The target was an N-acetyltransferase from an unclassified Streptomyces. Its binding site combined a helical face of arginines and isoleucines with neighbouring strands and loops.

Target sequence: MIGGMGTSSAPAAGHRPEAATVTTERLLLRSVRTGDVPAVTRLWTDPEVRRHLGGPVAERIVRIRQQRVVGAPGVHAVVRAADGVLLGLVTVEPDARDGETEVSYQFLPEHWGRGYAREAVAAAVEQALESTPGVVAVTQEANVRSRRLLEAVGMIHTASFVEFDAHQVLYRRRR

The starting design was a 78-residue minibinder: MSVYEEFLAEVDEYPGPDGIRLKKYLRRLAKHRGAEKHIAVLFDLFKNAKTRKNVQDVVFLAKELAEEMERERRRAER

This is the structural model for those sequences.
């Protein structure tokens, strides 16, 4: 349900962070593998996941994303350590918004409501802050769950603006 | 104004390097006969973008379409 912005698909500066492995109490954040692609495709096509992200991704675009997602820099598969199930993605993109590092995330609906997204995003933000002075996230104002999550991981609402014909809010956390 | 010209005008208002990249591929596409359908599809996707990732998807699709039409032109010339 939690929407996000950011990507590793743009021609970015050569400073993209590799998807480092991070372990939490219940989760492993790692590079995307080929076996993850079916679950990752669901994140792009499930209408509930995509409600605040522009709706289901078009078929032609899904194929492009599938070709690019395995091993993509800054893109973390979020996996439950106990059973290896893929729960979602967290993306950390350097130089994404006005030169700042941006975090984004998406989780499968059957895994909502268990604190997984908060745990994963907190870990990704902590890791990013080891190498950058600040992290931003942007979400639609209407996306209440995403706003609550960002606040829970210590990010502060610092700006509001209109983008893509929707009211957006920017959250920031500094080292 | 043509769909192509309207699309370029909207891309000019889009901040950041993805707009520059998108214009590059649109110009390459526009050199080919029959590109109008592709340009219309790309414009529809661009107008409906709700995230930066959606715009990046359009950039990569435009690149793929331009390269595909260039390959098809070379085959037709043989």
């Amino acid at each position: 349900m939690i929407g996000g912005m950011g990507t590793s698909s743009a021609p970015a500066a050569g400073h993209r962070p590799e998807a480092a492995t991070v372990t939490t109490e219940r989760l492993l954040l790692r590079s995307v593998r080929t076996g993850d692609v079916p679950a990752v495709t669901r994140l792009w096509t499930d209408p509930e996941v995509r409600r605040h992200l522009g709706g289901p991704v078009a078929e032609r675009i899904v194929r492009i994303r599938q070709q690019r997602v395995v091993g993509a820099p800054g893109v973390h598969a979020v996996v439950r350590a106990a059973d290896g199930v893929l729960l979602g993605l967290v993306t950390v993109e350097p130089d994404a918004r006005d030169g700042e590092t941006e975090v984004s995330y998406q989780f499968l609906p059957e895994h909502w409501g268990r604190g997984y997204a908060r745990e994963a995003v907190a870990a990704a933000v902590e890791q990013a802050l080891e190498s950058t002075p600040g992290v931003v996230a942007v979400t639609q104002e209407a996306n209440v769950r995403s706003r609550r999550l960002l606040e829970a991981v210590g990010m502060i609402h610092t700006a509001s603006f209109v983008e893509f014909d929707a009211h957006q809010v920017l959250y920031r956390r500094r080292r | 104004m043509s769909v192509y010209e309207e699309f370029l005008a909207e891309v000019d208002e889009y901040p950041g390097p993805d707009g520059i990249r998108l214009k590059k591929y649109l110009r390459r596409l526009a050199k080919h006969r029959g590109a109008e359908k592709h340009i219309a599809v790309l414009f529809d996707l661009f107008k409906n973008a709700k995230t930066r990732k959606n715009v990046q998807d359009v950039v990569f699709l435009a690149k793929e379409l331009a390269e595909e039409m260039e390959r098809e032109r070379r085959r037709a010339e043989r």

All structures and outcomes here were computed rather than measured, so each ranking is only a prediction of binding. Every step mutated the best binder so far, called the incumbent.

## Step 1: Asp18Ile + Asp57Lys

Asp18Ile + Asp57Lys ranked far worse than the start and could not be placed reliably on the target. Binder Asp18 had no consistent contact, but Asp57, on helix 4, had rested against target Ile61 and formed a salt bridge with Arg65. Lysine probably turned that attraction into repulsion, although neither mutation was tested alone.

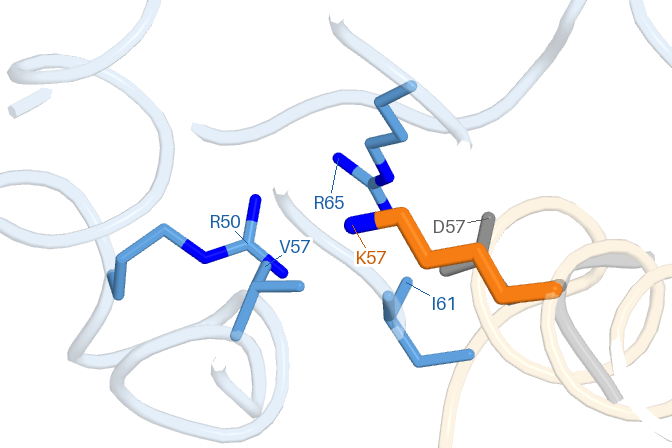
Asp57Lys overlaid on the earlier pose, with the old side chain gray, the new one orange, and target residues including Ile61 and Arg65 blue. In every panel, a dashed line is a polar contact in that particular model; the discussion ignores those that don't recur across predictions.

## Step 2: Val55Ala + Gln56Phe

Val55Ala + Gln56Phe also ranked far worse, with no dependable binding mode. On helix 4, binder Val55 had touched target Phe164, and binder Gln56 had met target Thr7. Alanine may have given up useful hydrophobic contact, while phenylalanine put a bulky ring in place of a polar group.

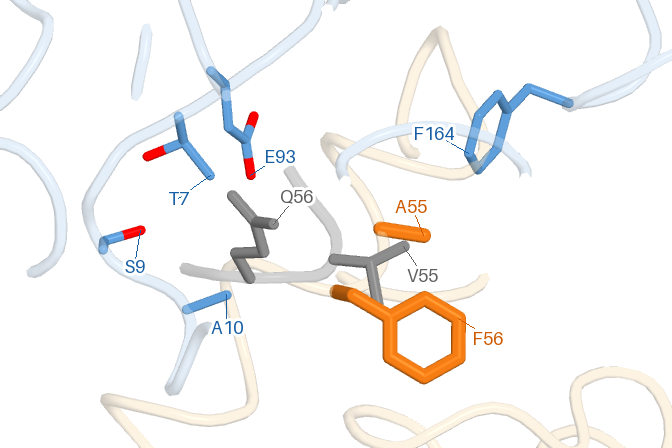
Val55Ala + Gln56Phe superimposed on the earlier pose, near target Thr7, Glu93 and Phe164.

## Step 3: Arg52Phe + Leu65Ala

With Arg52Phe + Leu65Ala, the design ranked far worse and its placement became uncertain. Binder Arg52, at the start of helix 4, had formed salt bridges with target Glu93 and Glu102, which phenylalanine could not supply. That seemed the likelier cost, since binder Leu65 had only grazed target Arg60.

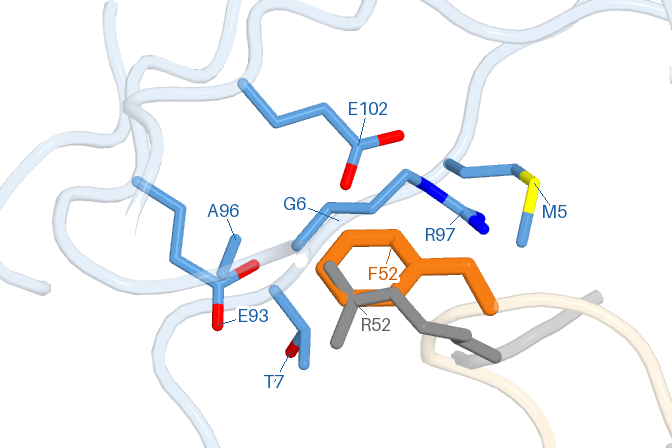
Arg52Phe laid onto the earlier pose, beside target Glu93, Arg97 and Glu102.

## Step 4: Asp57Glu + Leu61Ile

Asp57Glu + Leu61Ile ranked far worse, yielding no trustworthy complex. Binder Leu61, on helix 4, had nestled against target Arg60, Ile61 and Ile64. Isoleucine branches closer to the backbone, and glutamate carries the charge one carbon farther than aspartate, so the fit here may have depended on exact shape.

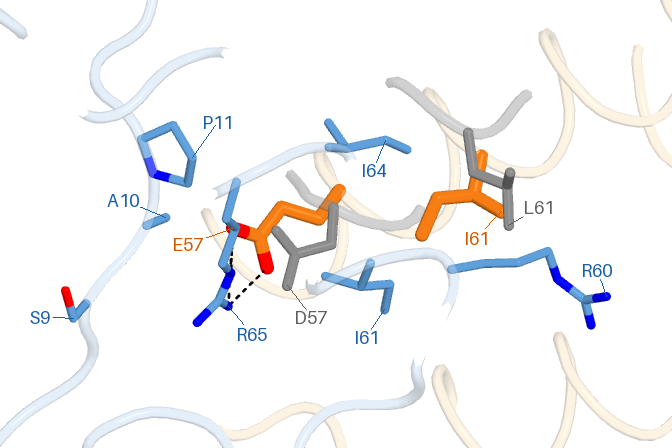
Asp57Glu + Leu61Ile with target Arg60, Ile61, Ile64 and Arg65.

## Step 5: Arg21Lys + Lys53Glu

Arg21Lys + Lys53Glu ranked better and became the incumbent. Binder Lys53, on helix 4, had held a positive charge beside target Arg65, whereas glutamate formed salt bridges with both target Arg50 and Arg65. Trading repulsion for attraction was the likely benefit, as binder position 21, on helix 2, had no lasting contact before or after.

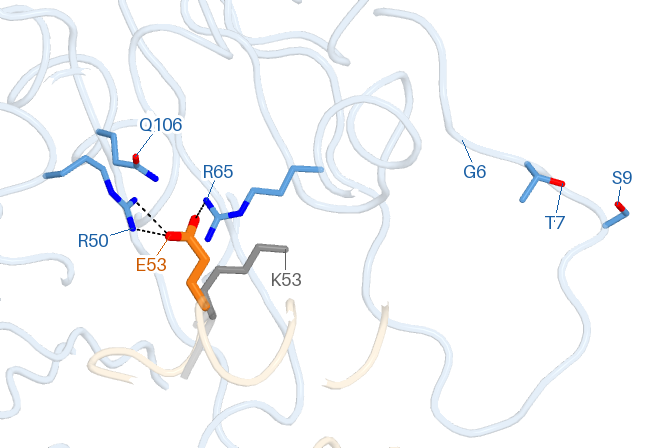
Lys53Glu near target Arg50, Arg65 and Gln106.

## Step 6: Arg52Ala + Glu64Met

Against the new incumbent, Arg52Ala + Glu64Met ranked worse. Binder Ala52 still touched target Phe164 but lost the bridges to Glu93 and Glu102. Farther along helix 4, Met64 leaned on target Ile64, which the glutamate had only brushed, but this apparently did not compensate.

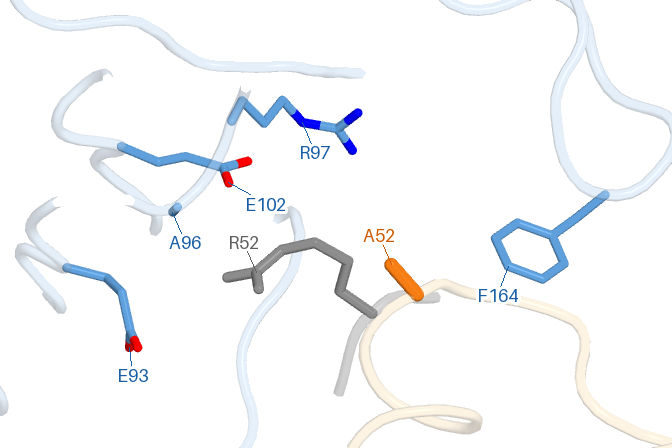
Arg52Ala with target Glu93, Glu102 and Phe164.

## Step 7: Leu61Ser + Leu65Ile

The Leu61Ser + Leu65Ile variant ranked far worse. Small, polar serine scarcely reached the target isoleucines, whereas binder Leu61 had sat against target Arg60 and Ile64. Binder Ile65 picked up target Ile64, but the binder shifted, and its loop residues 49 to 51 lost their contacts with target Phe164, Gly54 and Leu53. New contacts from binder Tyr14, Pro17 and Lys21 did not rescue it, suggesting that Leu61 had helped seat the helix.

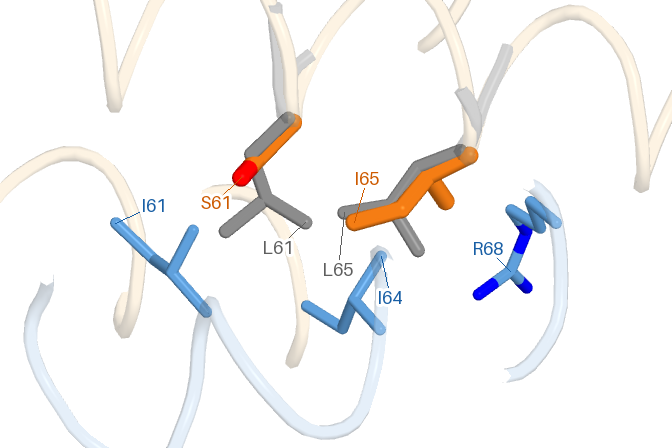
Leu61Ser + Leu65Ile near target Ile61, Ile64 and Arg68, with the old binder overlaid on the new pose.

## Step 8: Lys50Tyr + Arg52Lys

Lys50Tyr + Arg52Lys ranked worse, and the pose moved. In the binder loop, Tyr50 kept target Gly54 and added His52, Leu53 and Gln140. Binder Lys52 retained only target Ala96 and lost the salt bridges, so a positive charge alone seemed a poor substitute for arginine's longer, forked side chain.

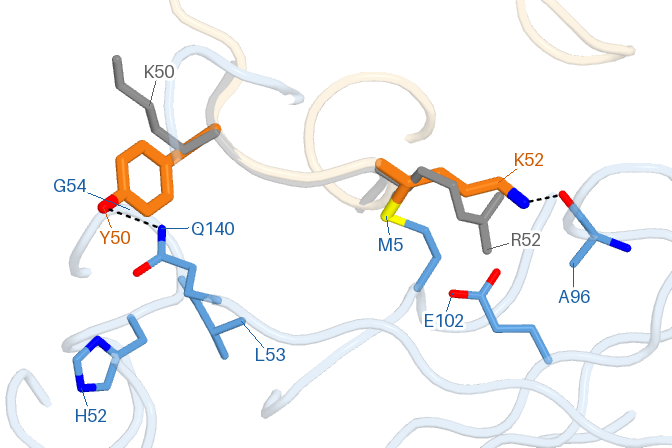
Lys50Tyr + Arg52Lys among target His52, Leu53, Gly54, Ala96 and Gln140.

## Step 9: Asp57Glu + Glu64Leu

After Asp57Glu + Glu64Leu, the design ranked far worse and had no reliable docked position. Binder Glu64 had been only marginally in contact with the target. Both variants containing Asp57Glu lost their pose, which pointed to a need for the shorter acid beside target Ile61 and Arg65, without proving it.

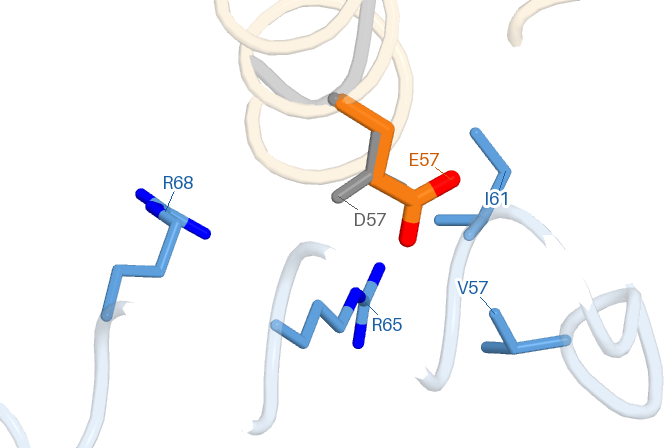
Asp57Glu placed on the earlier pose, next to target Ile61, Arg65 and Arg68.

## Step 10: Gln56Arg + Lys63Glu

Gln56Arg + Lys63Glu ranked better, and both mutations were carried forward. Binder Arg56 replaced a hydrogen bond to target Glu93 with a salt bridge, touched target Ala10 and hydrogen-bonded to the Pro11 backbone. Also on helix 4, Glu63 paired with target Arg68, where lysine had found no steady partner. Either new charge pair could have helped. Meanwhile, binder Arg52 left target Glu93 and Glu102 for Glu163.

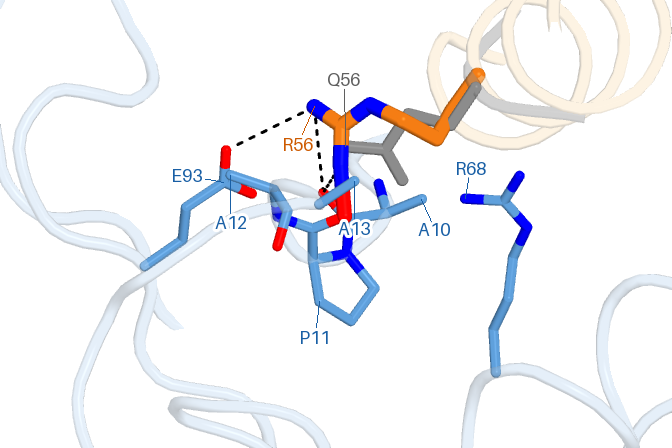
Gln56Arg beside target Ala10, Pro11 and Glu93.

## Step 11: Thr51Trp + Arg52Gln

Thr51Trp + Arg52Gln ranked far worse than the updated incumbent. In the binder loop, Trp51 kept target Leu53, lost Ser8 and reached Val138, Thr139 and Gln168. Binder Gln52 hydrogen-bonded to target Arg97 and the Ala96 backbone, but gave up Glu163 and Phe164. Those losses, the bulk of tryptophan, or both may have been responsible.

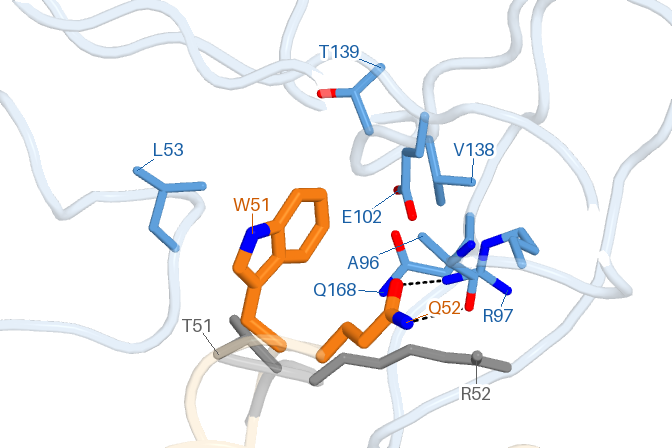
Thr51Trp + Arg52Gln with target Leu53, Ala96, Arg97 and Val138.

## Step 12: Glu53Leu + Arg56Glu

Glu53Leu + Arg56Glu ranked far worse, leaving the binding mode unresolved. Leucine removed the acid that had paired with target Arg50 and Arg65. In the incumbent's pose, binder Glu56 would also have faced target Glu93, so both mutations probably spoiled the charge match.

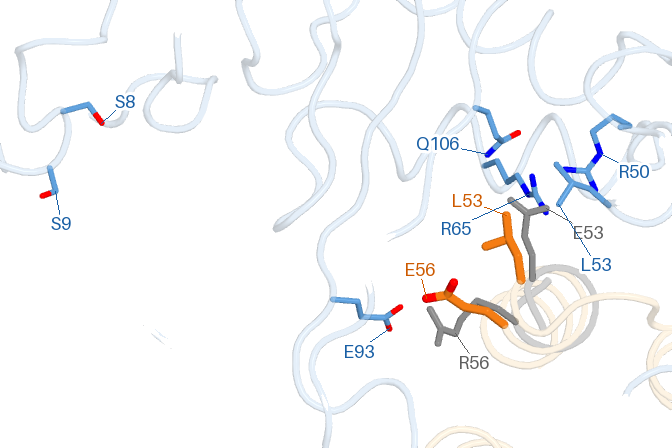
Glu53Leu + Arg56Glu with target Arg50, Arg65 and Glu93.

## Step 13: Arg52Ser + Arg56Gln

The design carrying Arg52Ser + Arg56Gln ranked worse. Binder Ser52 only skimmed target Phe164, and binder Gln56 hardly reached target Glu93. Neutral polar side chains apparently could not replace the two salt bridges, even though serine removed a like charge near target Arg97.

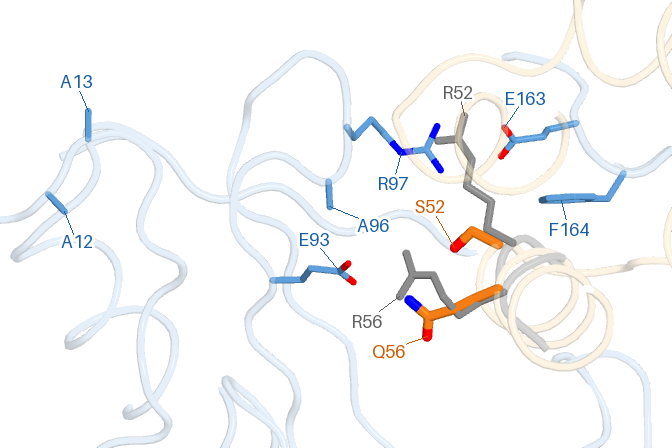
Arg52Ser + Arg56Gln near target Glu93, Arg97, Glu163 and Phe164.

## Step 14: Glu53His + Glu63Lys

Glu53His + Glu63Lys likewise ranked worse. Binder His53 kept just a faint contact with target Arg65, and binder Lys63 had no stable partner. Losing the bridges to target Arg50, Arg65 and Arg68 was the plausible cause.

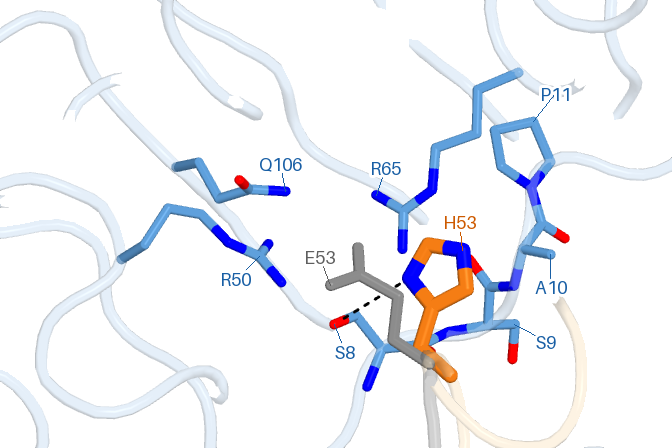
Glu53His beside target Ala10, Arg50 and Arg65.

## Step 15: Leu45Phe + Thr51Asn

Leu45Phe + Thr51Asn ranked better and replaced the incumbent. On binder helix 3, Phe45 lay against target Ala58 and Ile61, where leucine had made no persistent contact. Binder Asn51 exchanged packing against target Ser8 and Leu53 for a hydrogen bond to the Leu53 backbone. The pose also shifted, and binder Glu64 regained its original bridge to target Arg60, so the gain could not be assigned to one mutation.

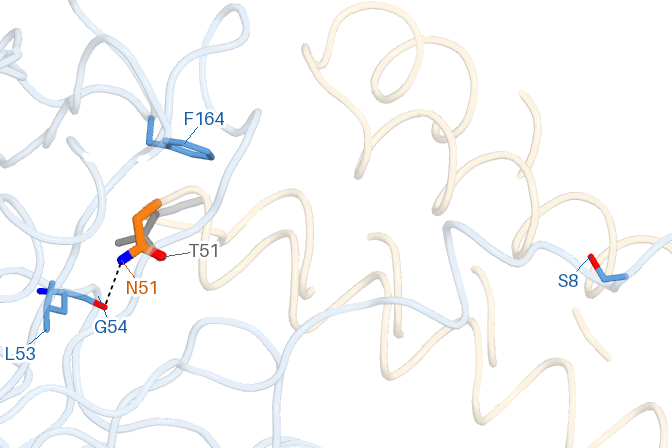
Thr51Asn with target Ser8, Leu53, Gly54 and Phe164.

## The overall best and its interface

The step 15 design was the overall best and ranked far better than the start. It carried Arg21Lys + Leu45Phe + Thr51Asn + Lys53Glu + Gln56Arg + Lys63Glu.

Final sequence: MSVYEEFLAEVDEYPGPDGIKLKKYLRRLAKHRGAEKHIAVLFDFFKNAKNRENVRDVVFLAEELAEEMERERRRAER

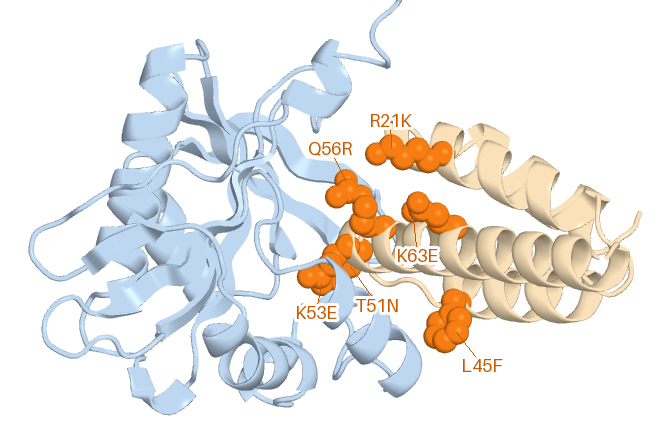
The final complex, with the target pale blue, the binder pale orange, and side chains that differ from the start as orange spheres.

The predictions favored a helix 4 that matched the target's charges locally. Binder Glu53, Asp57, Glu63 and Glu64 met the target's arginines at 50, 60, 65 and 68, while binder Arg52 and Arg56 paired with target Glu163 and Glu93. Hydrophobic binder residues Phe45, Phe60 and Leu61 covered the patch around target Ile61 and Ile64, and binder Tyr14, Ala49 and Val55 gathered at target Phe164. In the binder loop, Asn51 supplied a compact hydrogen-bonding group.

Because mutations came in pairs, the preferences at single positions remained inferences. Within that limit, the predictions favored keeping arginine at binder position 52, aspartate at 57 and leucine at 61, avoiding even conservative swaps there. They also argued against facing a target charge with a like one, or giving up salt bridges for extra packing.